# Minibinder edits at the ladderlectin interface

The target is ladderlectin from Percomorphaceae.

Target sequence: MRALGVSLVLGSLLTLSRAAPLYPINNNNNNNNNNNNNGSLSRSSGLCEYERDRRPPAAGSFRPRCDAYGNFLPQQCWAPSGYCWCVNTLTGEDVPHSSRPMGGGAPSDCGDEFYCPDRWSLFGHHCFVFIDSRKTWTEAEGYCLFEDANLAAAHGPEENRFLQALTRGDSHEFPVSWIGGYDAIHMNNWMWTDGSRFDYENWAVDYEPRRAQSCLKMNYGYQKKWINSHCNGSLPFICAKMVDLHLA

Starting binder: MSAFERTRRLVLRYGERLAERYPDDPDFQAALRRAARLLEGIDDPVLFLGIFSDAMNQFRAKVRRR

All structures and binding outcomes here are computational predictions, and none has been measured.

## Helices 1 and 2

The first mutant carries A3→E, G15→S and E40→A, and predicted affinity rises. Where A3 had no steady contact, E3 hydrogen-bonds to target T138. Position 15 still grazes target L10, and position 40 loses a faint contact with target S17. The new bond may help, though no edit is isolated. This mutant becomes the current lead.

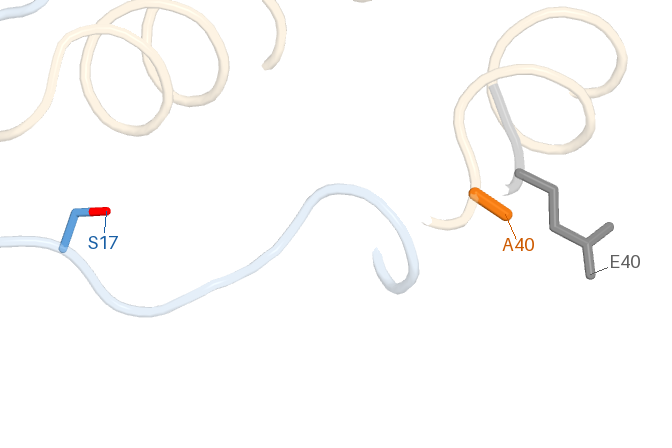
E40→A near target S17, with the old side chain gray, the new one orange and target residues blue. Only one of the repeated predictions is pictured each time, with dashes for its possible hydrogen bonds; a bond that most other predictions lack is treated as absent in the text.

Adding L12→E and R17→F is predicted to improve binding. E12 keeps only target L14 from the leucine's contacts with target L10, L13 and L14. F17 gives up a backbone hydrogen bond to target F146 but still packs against it, a suitable pairing of aromatic rings. The pose shifts, and binder R60 takes over from R21 in a salt bridge to target D148. Both edits are carried forward.

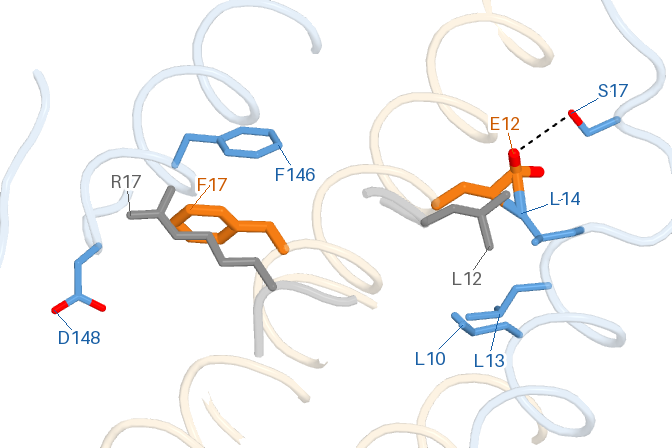
L12→E and R17→F with target L10, L13, L14, F146 and D148.

## Helix 3 and the neighboring face of helix 1

With L49→Y, F52→N and N57→Q, predicted affinity falls sharply, and no reliable pose emerges. In the current lead, L49 rests against target T138 and E141, F52 against target L145, and N57 hydrogen-bonds to target N150 and the backbone of T193 and D194. Any of these could be disrupted, so the edits are dropped.

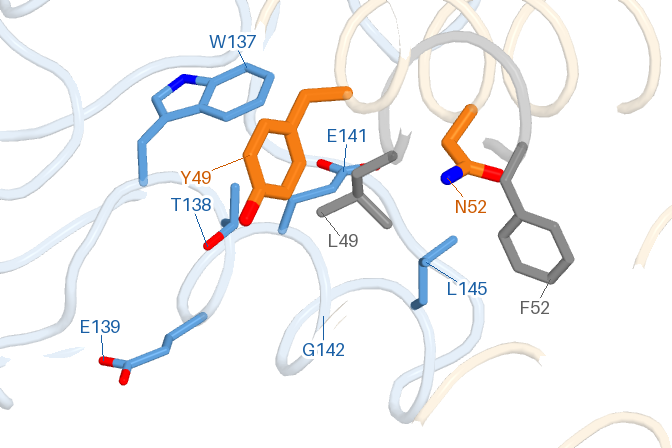
L49→Y and F52→N laid onto the earlier pose, with target W137, T138, E141 and L145.

The combination R13→V, D24→W and R60→N is predicted to be strongly deleterious. V13 packs more closely on target F146, while W24 finds no steady partner. N60 loses arginine's salt bridge to target D148 and hydrogen bond to target N150, plausibly because it is shorter and uncharged. Binder R21 regains D148 in the shifted pose, but the current lead stays.

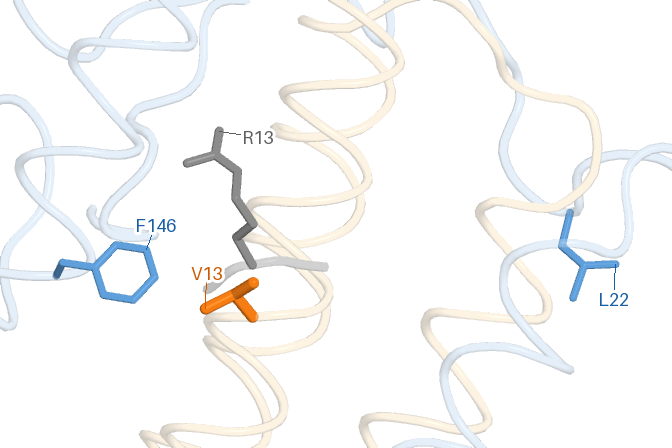
R13→V with target L22 and F146.

E12→L with L49→R is predicted to impair binding severely. No dependable pose remains to explain why. Leucine at 12 was compatible with the earlier poses, so suspicion falls on R49, which puts a long, charged side chain where leucine packed against target T138 and E141. Neither edit is kept.

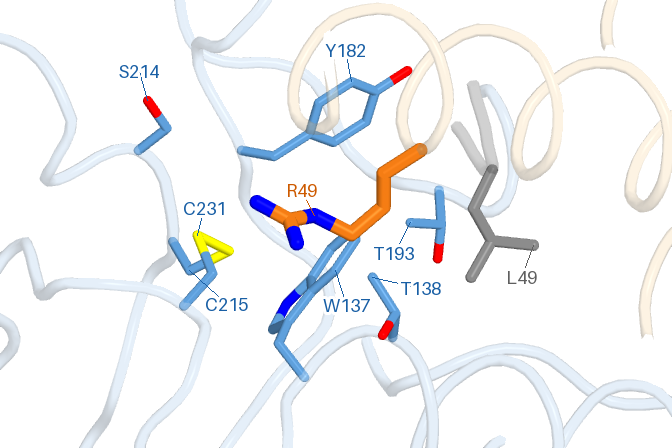
L49→R laid onto the earlier pose, with target W137, T138, Y182 and T193.

Predicted affinity falls for R6→S, E16→M and R64→T. S6 loses a glancing contact with target E139, position 16 remains unengaged, and T64 no longer reaches target M242. As the pose shifts, binder R21 replaces R60 in the salt bridge to target D148. Shortening residue 64 may contribute, and the mutant is set aside.

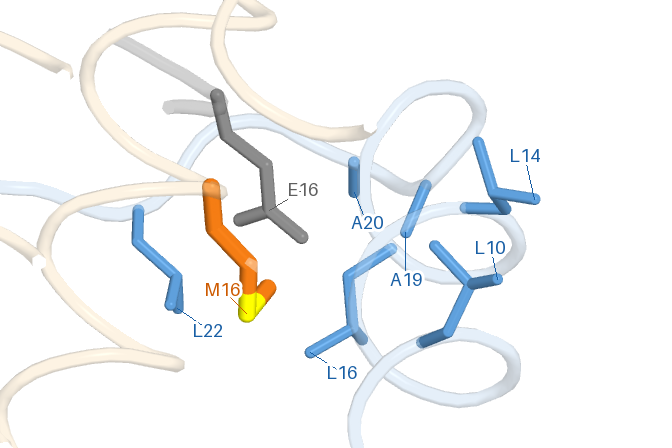
E16→M with target L10, L14, L16 and L22.

M1→D, R8→M and R60→L together are predicted to be deleterious. Position 1 still has no steady contact, and residue 8 moves from target L14 to G5, V6 and V9 in a shifted pose. Leucine at 60 can form neither the salt bridge to target D148 nor the hydrogen bond to target N150, a likely cost. The current lead is unchanged.

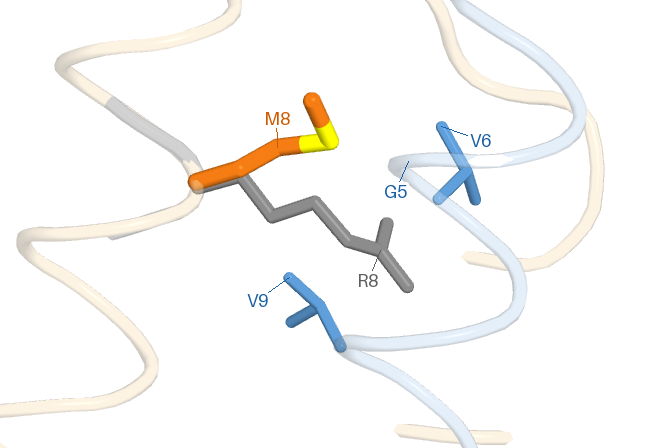
R8→M with target G5, V6 and V9, the old binder laid onto the new pose.

For R6→S, V46→I and S53→Y, predicted affinity drops steeply. S6 again loses target E139, while I46 keeps valine's partners, target W137, Y182, A184, C215 and C231. Y53 retains the hydrogen bond to target E141 and adds packing there and on T193. These contacts do not explain the drop, but the binder adopts a different pose, perhaps to fit the added bulk. The edits are discarded.

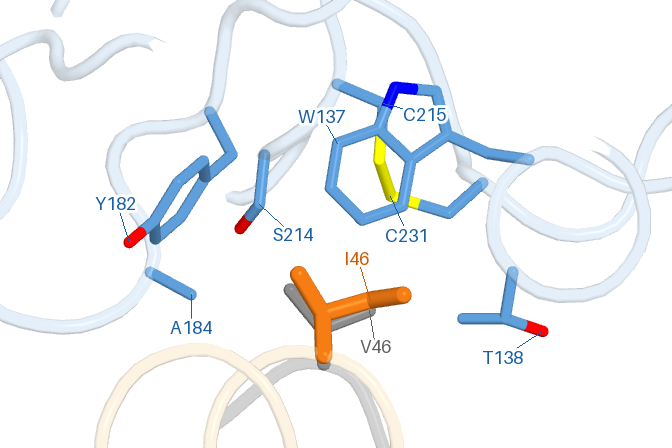
V46→I with target W137, Y182, A184, C215 and C231, the old binder laid onto the new pose.

A mutant with E12→L, S53→A and R60→E is predicted to bind far more weakly and has no trustworthy pose. Alanine lacks the hydroxyl that bonded to target E141, and E60 would place a negative charge beside target D148. Either could account for the result, and the current lead stands.

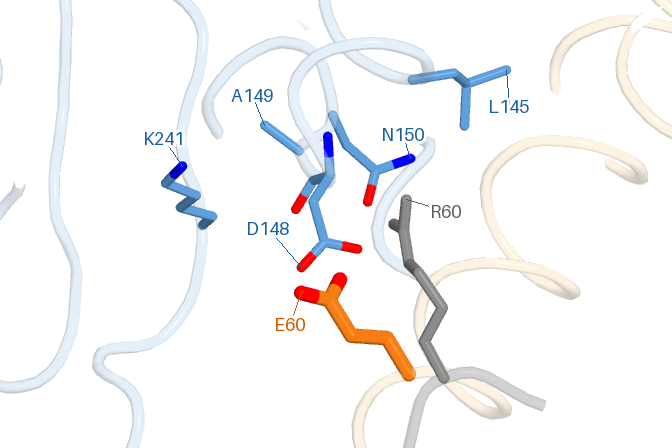
R60→E laid onto the earlier pose, with target D148, A149 and N150.

## The interface edges

R8→K, A19→S and R66→A are predicted to impair binding. K8 loses target L14, S19 loses a light touch on target V6, and position 66 stays uninvolved. The pose shifts, costing binder N57 its hydrogen bond to target N150 and R60 its packing on target D148. No single cause stands out, and none of the edits is retained.

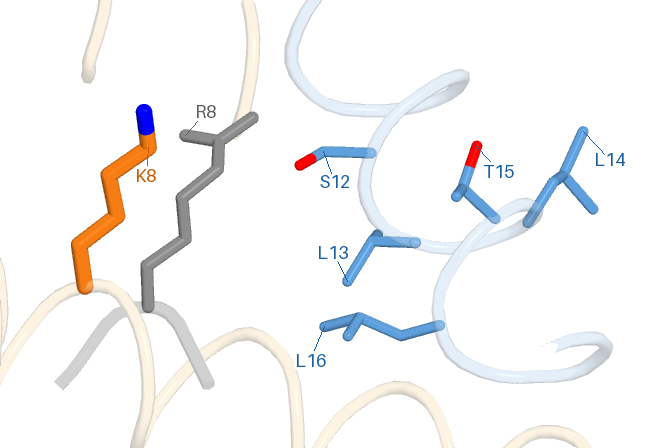
R8→K with target L13, L14 and T15.

Predicted affinity falls markedly with E12→W, Y14→D and F17→K. W12 still contacts target L14. D14 keeps target L145 but loses F146. K17 still packs on F146, and adds hydrogen bonds to the target backbone at L145 and F146 and a salt bridge to D148, which binder R60 gives up. The new polar contacts may be a poor exchange for aromatic cover over this hydrophobic patch. The mutant is not kept.

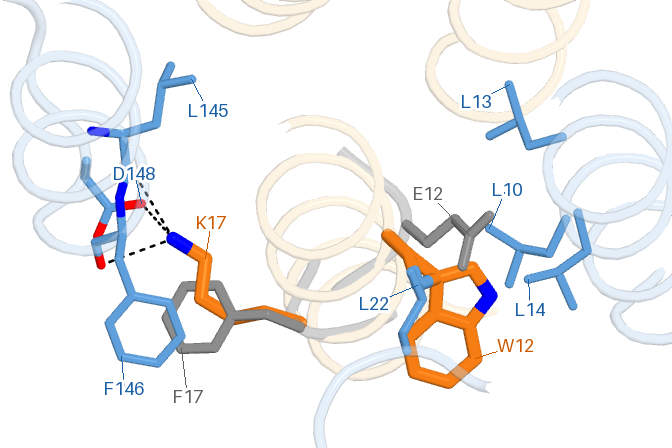
E12→W and F17→K with target L14, L145, F146 and D148.

E16→M, Q29→Y and L49→Y prove deleterious in the prediction. Previously unengaged, position 16 now brushes target A3, V6 and S7, while position 29 packs on target V6 and bonds to the backbone of R2. Y49 trades target T138 for W137 and L145 and hydrogen-bonds to E141. However, binder S53 loses its bond to E141, F17 leaves target F146, and V46 leaves target Y182. The larger side chains may displace established contacts, and the current lead remains.

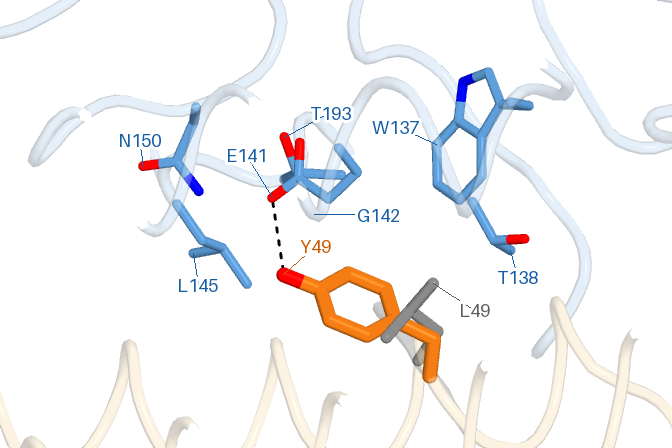
L49→Y with target W137, T138, E141 and L145.

The edits E3→G, A19→F and R64→K are predicted to be roughly neutral. G3 loses what had become marginal contacts with target T138 and N232. F19 packs on target R2, A3 and V6, whereas K64 only skims target M242, V243 and D244. Gains and losses may cancel, and the edits are not carried forward.

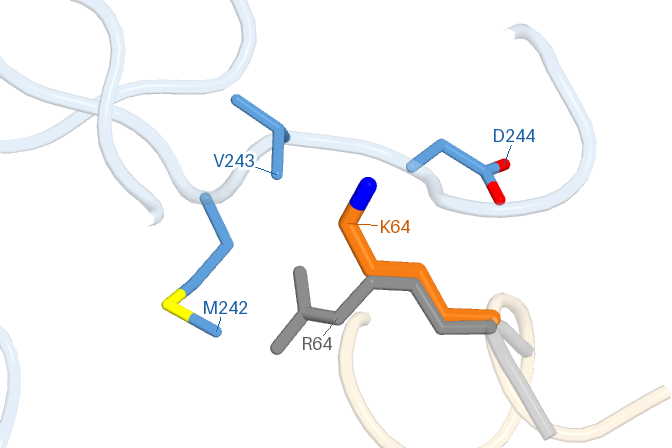
R64→K with target M242, V243 and D244.

## The middle of helix 3 and its surroundings

L10→R, Q29→R and S53→Y are predicted to impair binding greatly, leaving no credible pose. In the current lead, binder L10 lies against target G142, Q29 has no steady partner, and S53 bonds to target E141. Arginine may fit poorly against the glycine, and tyrosine again accompanies a large predicted loss at 53. The edits are dropped.

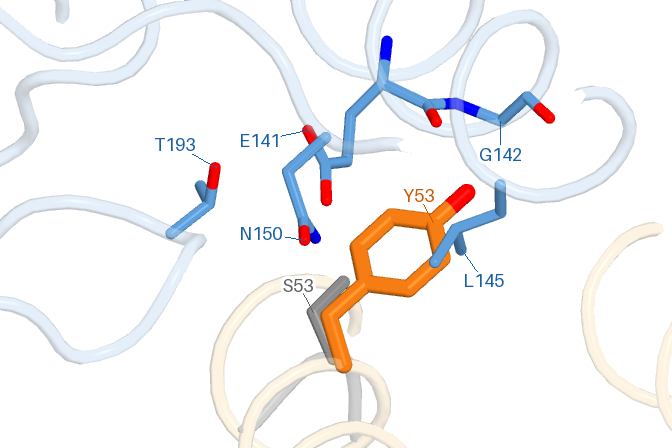
S53→Y laid onto the earlier pose, with target E141, L145 and T193.

With F52→N and R66→K, predicted affinity falls steeply, again without a reliable pose. R66 had no steady contact and lysine preserves its charge. The likelier cause is replacing the ring that packed on target L145 with a small polar amide, an edit shared with the third mutant. The current lead stays.

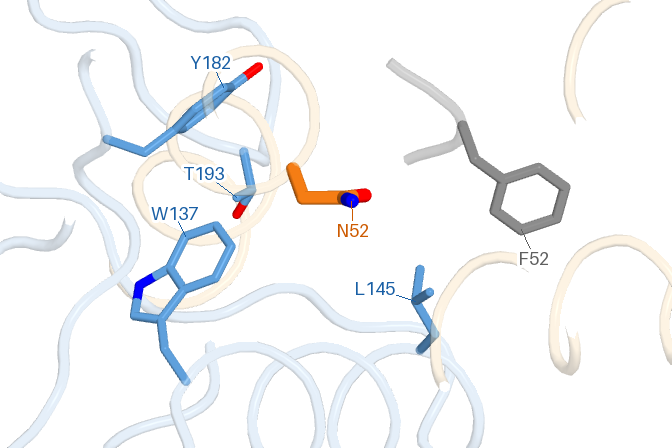
F52→N laid onto the earlier pose, with target W137, L145, Y182 and T193.

L39→M, D54→Q and A61→Q are predicted to be beneficial. M39 loses a faint contact with target L13, and Q61 newly grazes target M242. Where D54 only brushed target T193 and G195, Q54 packs on G195 and forms a backbone-to-backbone hydrogen bond with T193. Removing a negative charge near target D194 may allow this closer approach, though the edit is not isolated. In the shifted pose, binder R21 regains its salt bridge to target D148, while N57 loses its bonds to target N150 and T193. All three edits are kept.

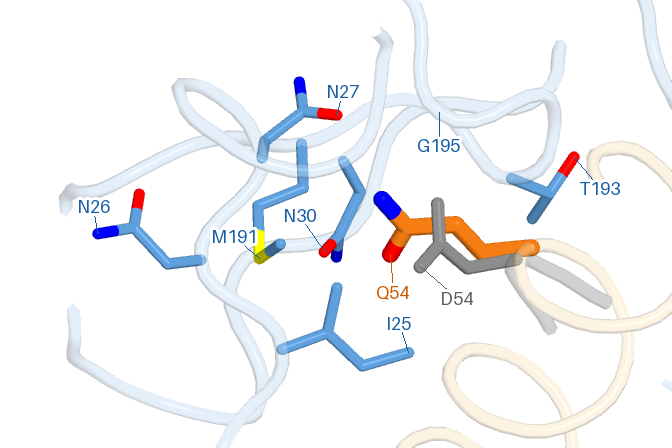
D54→Q with target M191, T193 and G195, the old binder laid onto the new pose.

## The complex and the target's preferences

This last mutant is the best overall, with a confidently modelled interface and much higher predicted affinity than the start. It carries A3→E, L12→E, G15→S, R17→F, L39→M, E40→A, D54→Q and A61→Q.

Final binder: MSEFERTRRLVERYSEFLAERYPDDPDFQAALRRAARLMAGIDDPVLFLGIFSQAMNQFRQKVRRR

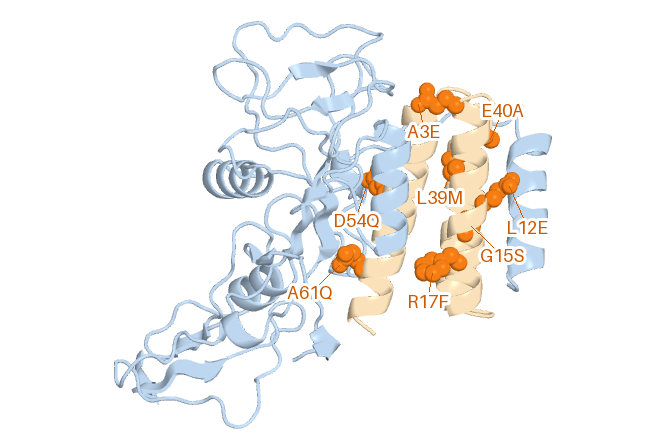
The final complex, with the target pale blue, the binder pale orange and side chains that differ from the start as orange spheres.

The predictions favor hydrophobic cover over target G142, L145 and F146, supplied by binder L10 and aromatic side chains at 14, 17 and 52. On helix 3, they favor compact aliphatic residues: V46 against target W137, Y182, A184, C215 and C231, L47 on target I185, and L49 on target T138 and E141.

The favored polar contacts use a small hydroxyl at binder 53 for target E141 and neutral amides at 54 and 57 along target T193 to G195. Long, basic R21 and R60 suit target D148 and N150, while R64 reaches target M242.

Changes to avoid are polar replacements at 14 or 52, bulky residues at 49 or 53, and loss of arginine at 60, although each was tried only alongside other edits. Extra contacts often accompany lower predicted affinity when the established ones are disturbed.